# Side-chain changes in a nanobody modelled against an Actinomycetaceae monooxygenase

## The starting design

The starting design was a 120-residue nanobody (VHH) directed at an antibiotic biosynthesis monooxygenase from Actinomycetaceae. All structures and effects described here were computed rather than measured.

Target sequence: MTFVNICALSYPQGAEKMIEERFAHRAEMVDTMEGFRAFKLLRPVEGENRYYVVTEWESEEAFNKYMEWRDTRPDPAKQPQNTGMEITLMNFETVEDTEVAGK

Starting nanobody sequence: QVQLQESGGGLVQAGGSLRLSCAASGRILSDFNVAWFRQTPGKEREFVAAILRISGNTLYADSVKGRLTISRGNAKNTVSLQMNVLKPDDTAVYYCAAYLSTLPFYVYYWGQGTQVTVSS

A model of the two together, with the target as the first chain:
Amino acid sequence: MTFVNICALSYPQGAEKMIEERFAHRAEMVDTMEGFRAFKLLRPVEGENRYYVVTEWESEEAFNKYMEWRDTRPDPAKQPQNTGMEITLMNFETVEDTEVAGK
Amino acid sequence: QVQLQESGGGLVQAGGSLRLSCAASGRILSDFNVAWFRQTPGKEREFVAAILRISGNTLYADSVKGRLTISRGNAKNTVSLQMNVLKPDDTAVYYCAAYLSTLPFYVYYWGQGTQVTVSS
């Protein structure tokens, strides 16, 4: 089983370039977290207006350790107010019998 | 959207106590990490305390450890900051913030602040 978190990111019009640049310069710390498997940033095309931040993990426990680590990082206190962004978190498990590139 | 309202601020003598409360509407506050910050004129907002949504763990700034306690209320929509042995240096506007994070962003929802004044 792979645990998948999707963060749907609502954003104000005009913020697209900033968002994509921030992800291009993201800290590589998540790439080294125990149990991390994959990351994708999805730009909306049709049927959805939000960016999706998709991360894949060996387990929910691995994801929860990462989120705890993130939530204790000190610098978030200085984010500008009223950025116009909102976050919705969605959690999933893969159904292994449906994967194309199984073992 | 979540809207936050602080209460419980006021004037207190040094060594005294106050209990601040943060109430949410719109979304359930227990779904968020919640933190208290404080600000004095001419300075940046300073982290005070947080309670994390996944673990329930609490965090405190070194300047307040042992004197302040953050907790969630029974009703899922409140967070409190019990403030004991208050010092004049604790004088500030105290802000409640609910937050969630994603890579690389944090999204904060701020209250309007409540004044705490500690006289000597």
């Amino acid at each position: 089983m792979t645990f998948v978190n999707i963060c749907a990111l609502s954003y104000p019009q005009g913020a697209e370039k900033m968002i994509e640049e921030r992800f291009a310069h993201r800290a590589e710390m998540v790439d080294t977290m125990e149990g991390f498997r994959a990351f994708k940033l999805l730009r909306p095309v049709e049927g959805e207006n939000r960016y999706y931040v998709v991360t894949e993990w060996e387990s929910e426990e691995a994801f929860n350790k990462y989120m705890e680590w993130r939530d204790t990082r000190p610098d978030p206190a200085k984010q500008p107010q009223n950025t116009g962004m909102e976050i919705t978190l969605m959690n999933f498990e893969t159904v292994e019998d449906t994967e194309v590139a199984g073992k | 959207q979540v809207q936050l309202q602080e209460s419980g601020g006021g004037l207190v003598q040094a060594g005294g106590s106050l209990r601040l409360s943060c109430a949410a509407s719109g979304r359930i506050l227990s779904d968020f990490n919640v933190a208290w910050f404080r600000q004095t004129p001419g300075k940046e907002r300073e982290f005070v305390a947080a309670i994390l949504r996944i673990s329930g763990n609490t965090l405190y700034a070194d300047s307040v450890k042992g004197r302040l306690t953050i907790s969630r209320g029974n009703a899922k929509n409140t967070v409190s900051l019990q403030m004991n042995v208050l010092k004049p240096d604790d004088t500030a506007v105290y802000y409640c913030a609910a937050y969630l994070s994603t890579l690389p962003f944090y999204v904060y929802y701020w209250g309007q602040g409540t004044q705490v004044t500690v006289s000597s």

Residues are numbered sequentially along each chain, not by an antibody scheme. The nanobody's CDR1 and CDR2 loops lay along a target helix, where binder Asn33 hydrogen-bonded to target Asp71, and binder Ser55 and Asn57 to target Glu68. CDR3 reached between the target's helices and strands, with binder Phe105 among target Leu9, Met18, Ile19, Arg22, Phe23 and Met85. Further along CDR3, binder Tyr106 and Tyr108 met the target loop around Gln79. Each candidate was built on the running best and compared with it.

## CDR3 between the target's helices, strands and loop

Against the target, the Pro104 to Leu variant was predicted to perform better than the starting design. Leucine kept proline's backbone hydrogen bond to target Arg22 and its packing on Arg22 and Phe23, and also reached Arg26, Phe39 and Val53. Binder Leu103 gained contacts too, including a backbone hydrogen bond to target Arg26. The longer nonpolar side chain probably filled space that proline had left open. The change was carried forward.

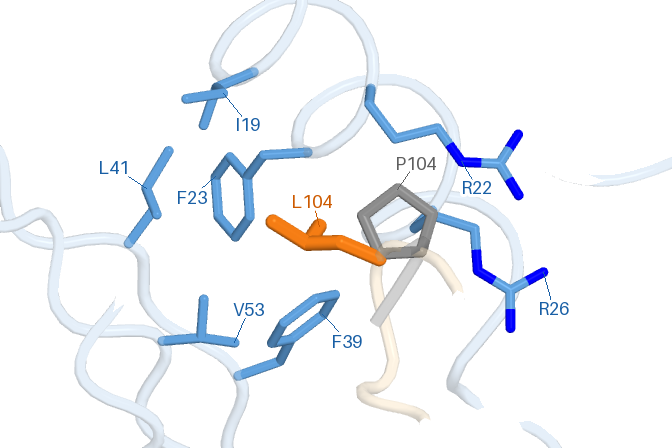
Binder Pro104 to Leu near target Arg22, Phe23, Phe39 and Val53, with the old side chain in gray, the new one in orange and target residues in blue. Only one of the repeated predictions is pictured each time, with dashes for its possible hydrogen bonds; the discussion ignores those that don't recur across predictions.

With Tyr106 to Asp, predicted binding held steady. Tyrosine had packed on target Arg70, Arg73 and Gln79 and hydrogen-bonded to the backbone of both arginines. Aspartate formed a salt bridge with Arg70 and kept only Gln79 as a packing partner, adding a backbone hydrogen bond to it. The gains may have just offset the losses, and tyrosine stayed.

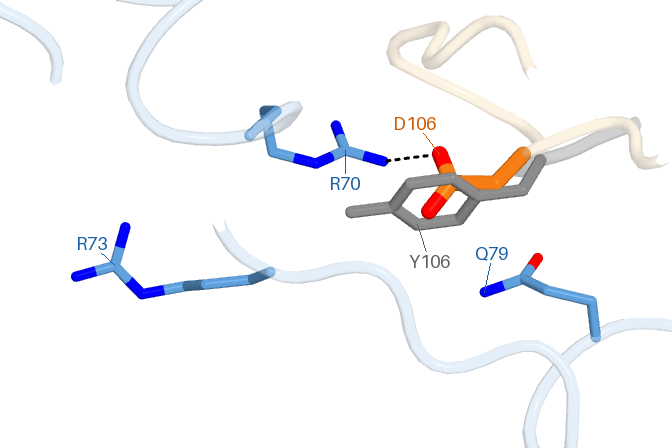
Binder Tyr106 to Asp beside target Arg70, Arg73 and Gln79.

Thr102 to Leu was computed to be unfavorable for binding and was dropped. Leucine retained the packing on target Cys7 and the backbone hydrogen bond to Arg70, and added Leu9. However, binder Leu103 and Leu104 lost their backbone hydrogen bonds to target Arg26 and Arg22, suggesting that the hydrophobic bulk disturbed the neighbouring residues.

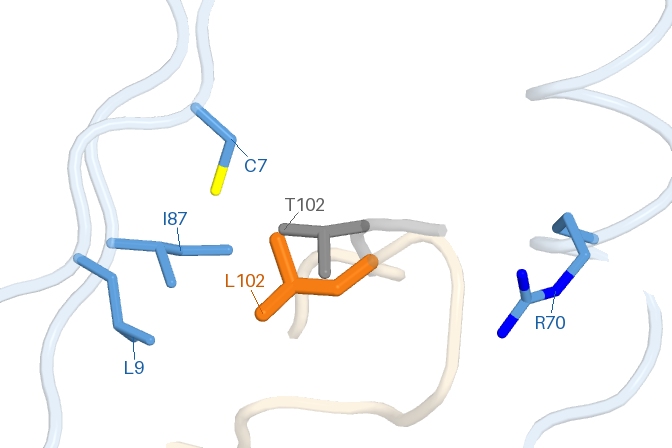
Binder Thr102 to Leu near target Cys7, Leu9 and Arg70.

The candidate combining Thr102 to Asn with Tyr106 to Gln was predicted to outperform the running best. Asn102 made the same contacts as threonine. Gln106 gave up packing on target Arg70 and Arg73, but hydrogen-bonded to the backbone of both and of Asp75, while its own backbone bonded to Gln79. An amide can both donate and accept hydrogen bonds, which may suit this stretch of target backbone. Neither change was tested alone, and both were carried forward.

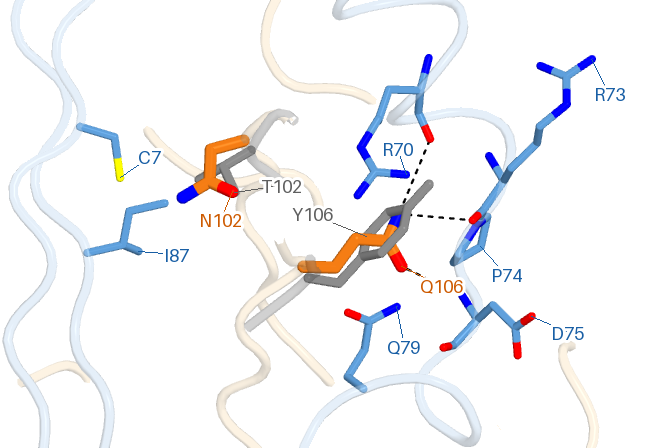
Binder Thr102 to Asn and Tyr106 to Gln with target Cys7, Arg70, Arg73, Asp75 and Gln79.

With Asn102 to Gln and Gln106 to Thr together, modelled binding weakened. Gln102 added packing on target Ile87. Thr106 hydrogen-bonded to target Arg70 and still touched Gln79, but lost glutamine's bonds to the target backbone. Threonine may have been too short to reach them, although the two changes could not be separated. Neither was kept.

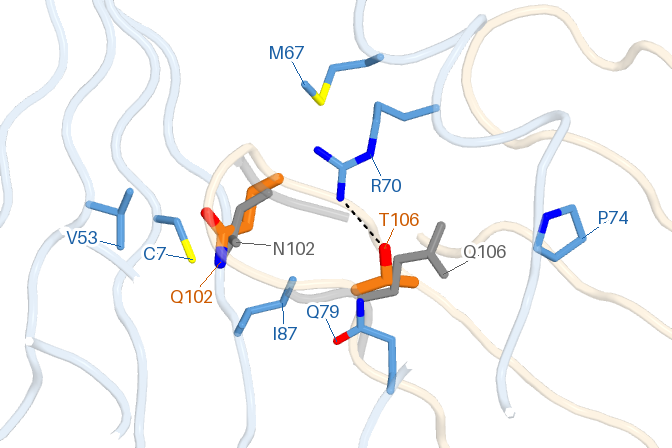
Binder Asn102 to Gln and Gln106 to Thr with target Cys7, Arg70, Gln79 and Ile87.

Tyr108 to Lys was predicted to be strongly unfavorable and was discarded. Both side chains hydrogen-bonded to the backbone of target Asp75, but only tyrosine packed on Asp75, Pro76 and Gln79. Binder Gln1 and Arg27 also lost their contacts with target Glu86 and Ile87. The flat ring probably gave the target loop a surface that flexible lysine could not supply.

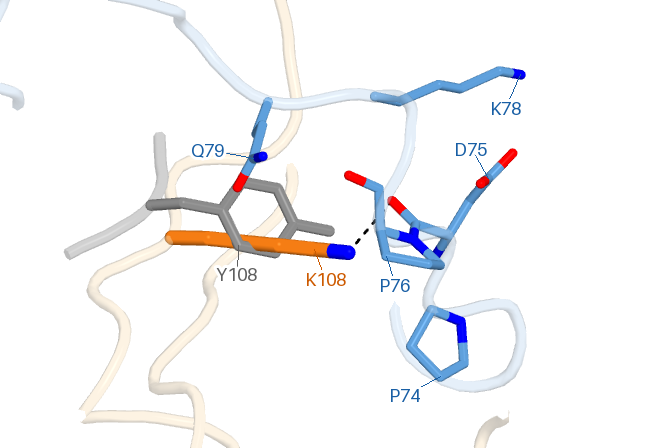
Binder Tyr108 to Lys beside target Asp75, Pro76 and Gln79.

## CDR2 at the end of the target helix

The Leu59 to Met variant performed on par with the running best in the predictions. Methionine preserved the packing on target Thr72 and extended to Pro74, while binder Tyr108 lost its packing on target Asp75. The extra reach brought no evident net benefit, and leucine remained.

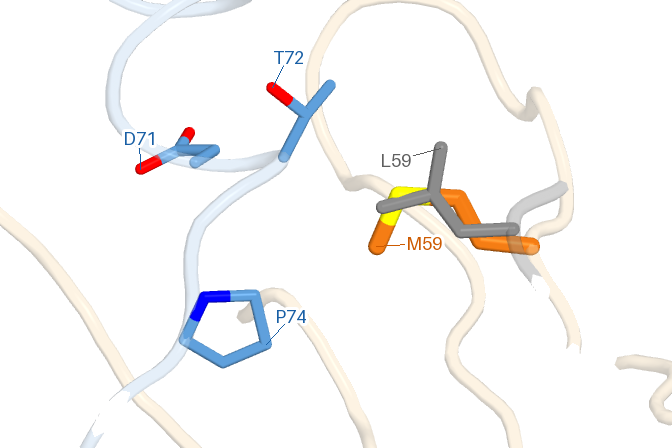
Binder Leu59 to Met near target Thr72 and Pro74.

## CDR3 and the contacts around target Asp71

With Leu103 to Pro, predicted binding improved. Proline kept leucine's packing on target Phe39, Thr55 and Tyr66 and added Val30, although the backbone hydrogen bond to Arg26 disappeared. Its compact ring may have fitted this largely nonpolar patch while holding CDR3 in a suitable bend. The change was carried forward.

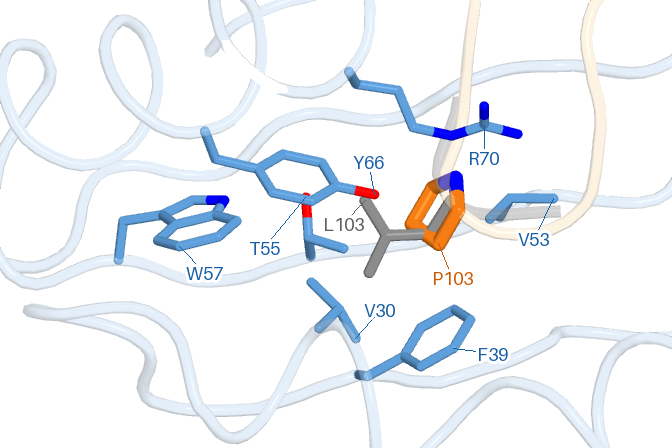
Binder Leu103 to Pro among target Val30, Phe39, Thr55 and Tyr66.

Tyr99 to Lys was strongly unfavorable for modelled binding and was not kept. Tyrosine had hydrogen-bonded to the backbone of target Asp71 and packed on Pro74, whereas lysine formed a salt bridge with Asp71. The nanobody shifted on the target, and its framework residues Phe37 and Phe47 lost contact with target Pro76 and Pro74. The charge pair apparently could not replace the ring's role in seating the binder.

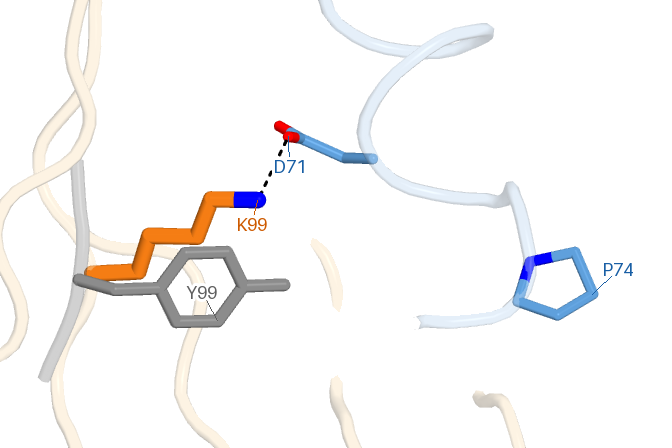
Binder Tyr99 to Lys beside target Asp71 and Pro74.

The candidate carrying Leu100 to Tyr and Gln106 to Leu was predicted to perform far worse than the running best. Tyr100 stayed on target Leu89 but exchanged Ile87 for Met67. Leu106, unable to hydrogen-bond through its side chain, made no lasting contact where glutamine had held target Arg73, Asp75 and Gln79. Either change could have contributed, and both were dropped.

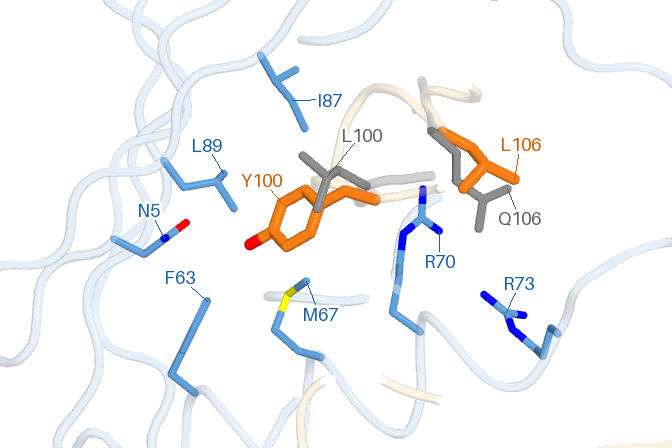
Binder Leu100 to Tyr and Gln106 to Leu with target Met67, Arg73, Ile87 and Leu89.

With Asn102 to Tyr and Phe105 to Trp, computed binding weakened sharply. Tyr102 traded target Val53 for Ile87 and Leu89, and Trp105 traded Leu9 for Met18 and Phe23. Nearby, binder Leu100 lost target Ile87 and binder Pro103 lost target Val30. The two larger rings may together have crowded the site, and the pair was discarded.

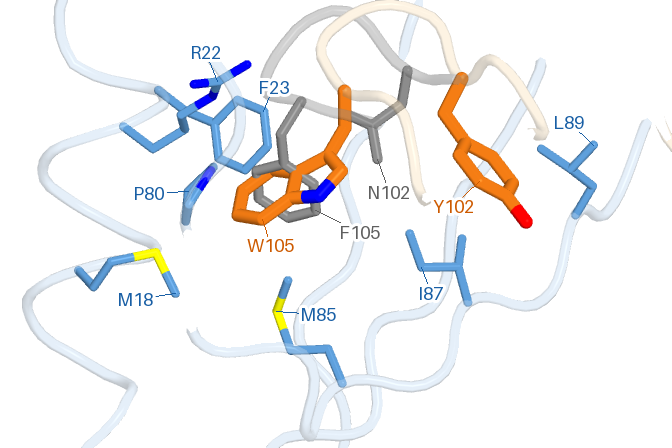
Binder Asn102 to Tyr and Phe105 to Trp with target Met18, Phe23, Ile87 and Leu89.

Asn33 to Arg combined with Gln106 to Ile was predicted to be strongly unfavorable. Arg33 still packed on target Asp71 but hydrogen-bonded to its backbone, forming no salt bridge. Ile106 only grazed target Arg70 and Asn82, and glutamine's hydrogen bonds were gone. This echoed the loss seen with leucine at 106, though arginine's share was unknown. Neither change was kept.

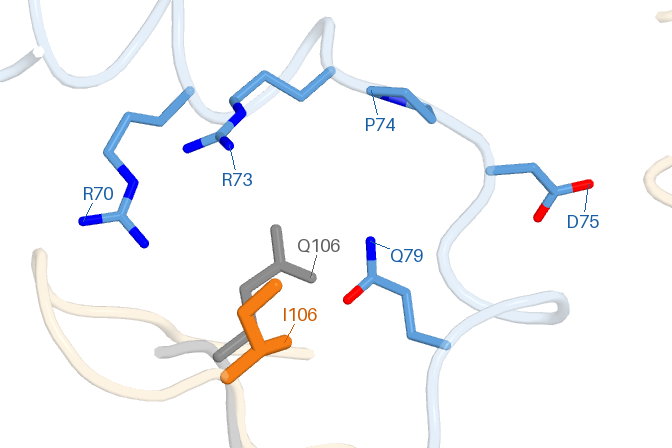
Binder Gln106 to Ile near target Arg70, Arg73, Asp75 and Gln79.

## CDR3 against the target strands

The Asn102 to Ile variant was predicted to perform worse than the running best. Isoleucine kept the contacts with target Cys7 and Arg70 but exchanged Val53 for Ile87, and binder Pro103 lost its packing on target Val30 and Tyr66. As with leucine, a hydrophobic side chain here seemed to unsettle the adjacent part of CDR3. Asparagine stayed.

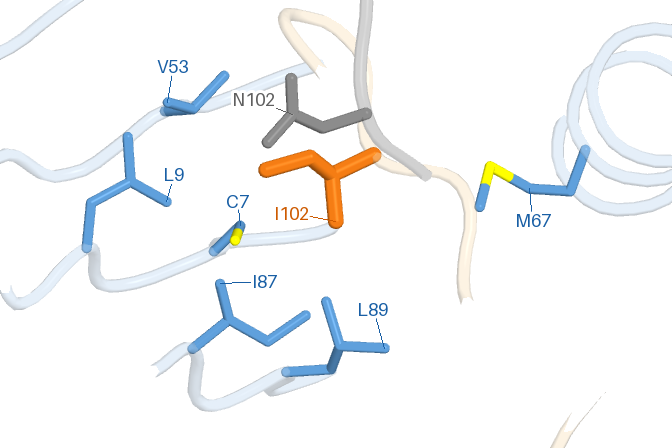
Binder Asn102 to Ile near target Cys7, Val53 and Ile87.

With Leu100 to His, modelled binding weakened. Both residues packed on target Ile87 and Leu89, so the contacts did not explain the result. A polar ring may simply have matched these aliphatic side chains less well, and leucine was retained.

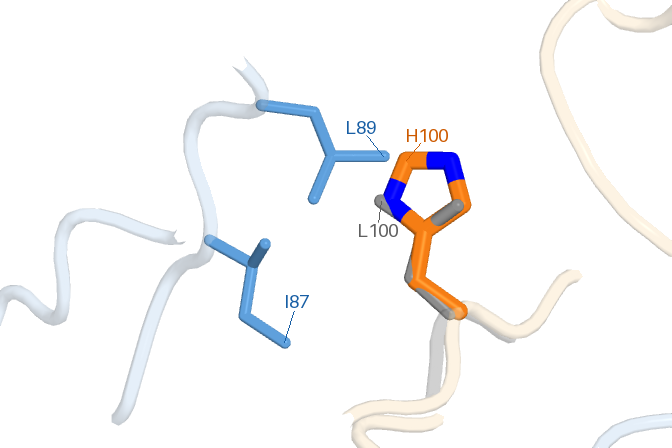
Binder Leu100 to His against target Ile87 and Leu89.

## CDR2 and the tip of CDR3

Asn57 to Ile was computed to be unfavorable and was dropped. Packing on target Glu68 replaced the hydrogen bond to it, and binder Ser55 lost its own bond to that residue. The carboxylate was probably better served by hydrogen-bond donors than by a hydrocarbon.

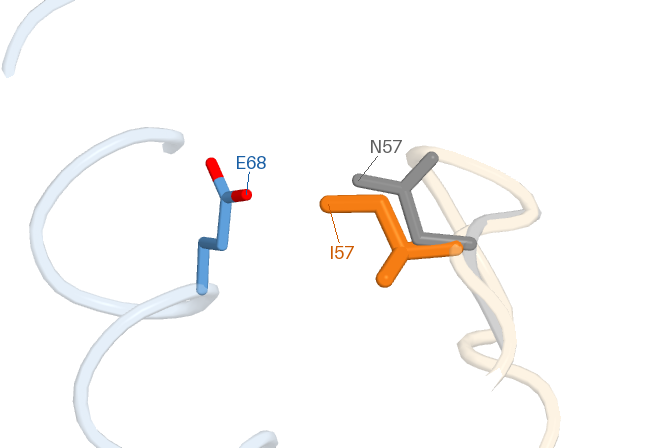
Binder Asn57 to Ile beside target Glu68.

The candidate with Leu104 to Ser and Phe105 to Val fell below the running best in the predictions. Ser104 added a hydrogen bond to the backbone of target Arg22 and touched Arg26, but no longer reached Phe39 or Val53. Val105 lost target Leu9 and Met85. Together the smaller side chains probably underfilled the hydrophobic space, and neither was kept.

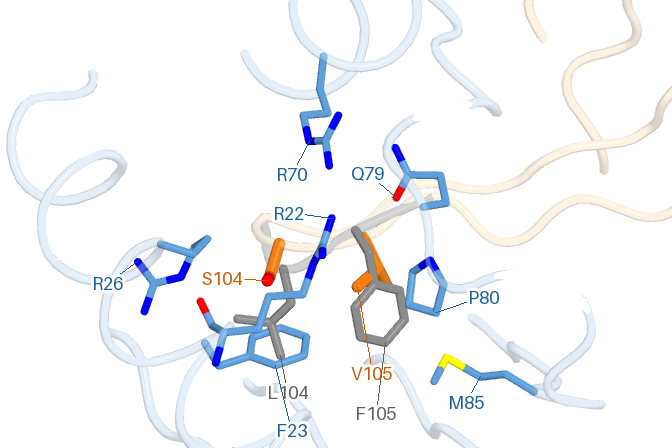
Binder Leu104 to Ser and Phe105 to Val with target Arg22, Phe23, Pro80 and Met85.

With Ile54 to Tyr and Pro103 to Ile, predicted binding weakened. Tyr54 left target Asn64 and Met67 and only brushed Leu89 and Asn91. Ile103 restored the backbone hydrogen bond to target Arg26 but lost Tyr66. Lost packing at either position, or a less constrained CDR3, could have been responsible. Both changes were dropped.

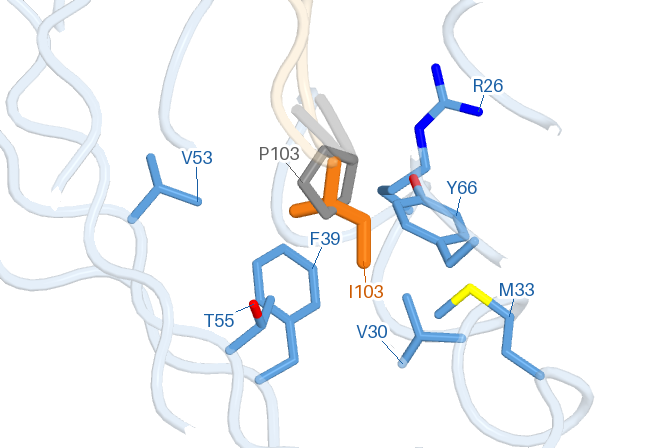
Binder Pro103 to Ile among target Arg26, Val30, Phe39, Thr55 and Tyr66.

Leu59 to Tyr was neutral for computed binding. Tyrosine packed on target Thr72 as leucine had. Together with the methionine result, this suggested that the position tolerated different large side chains, and leucine stayed.

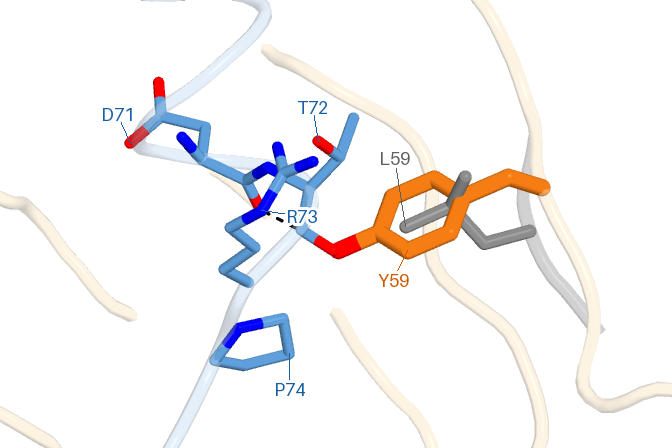
Binder Leu59 to Tyr near target Thr72 and Pro74.

## The resulting interface

The best design overall carried Thr102 to Asn, Leu103 to Pro, Pro104 to Leu and Tyr106 to Gln, all in CDR3. It was predicted to bind far better than the starting design, and its interface was modelled with confidence.

Final nanobody sequence: QVQLQESGGGLVQAGGSLRLSCAASGRILSDFNVAWFRQTPGKEREFVAAILRISGNTLYADSVKGRLTISRGNAKNTVSLQMNVLKPDDTAVYYCAAYLSNPLFQVYYWGQGTQVTVSS

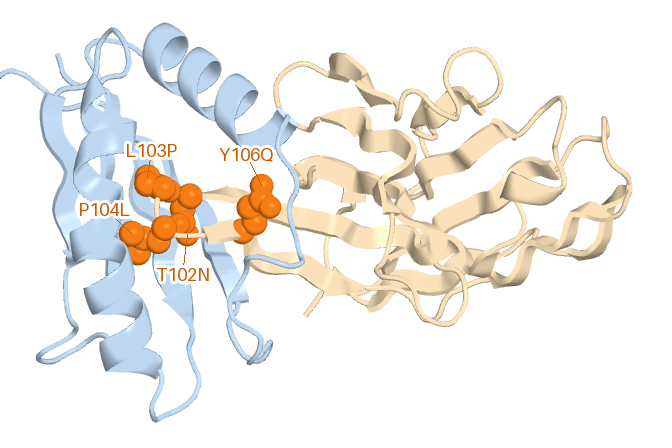
The whole final complex, with the target in pale blue, the binder in pale orange and the side chains that differ from the start as orange spheres.

## What the predictions favored for this target

CDR3 carried most of the interface. At its tip, the predictions favored proline at binder position 103 against target Val30, Phe39 and Tyr66, and leucine at 104, reaching target Phe23, Phe39 and Val53. Leu100 suited target Ile87 and Leu89. Phe105 was also retained, although its replacements were only tried in paired changes.

Around this core, the predictions favored a small polar residue at binder position 102 and glutamine at 106 to hydrogen-bond with the target loop backbone, two choices that were adopted together. They also favored tyrosines at 99 and 108 against target Pro74 and Pro76, and a hydrogen-bond donor at 57 facing target Glu68. Position 59 accepted leucine, methionine or tyrosine.

The predictions argued against hydrophobic bulk at 102, a polar ring at 100, shrinking 104 and 105 together, and replacing either of those tyrosines with lysine. Both candidates with an aliphatic residue at 106 also fared poorly. A new salt bridge was no guarantee of better predicted binding when it came at the cost of aromatic packing.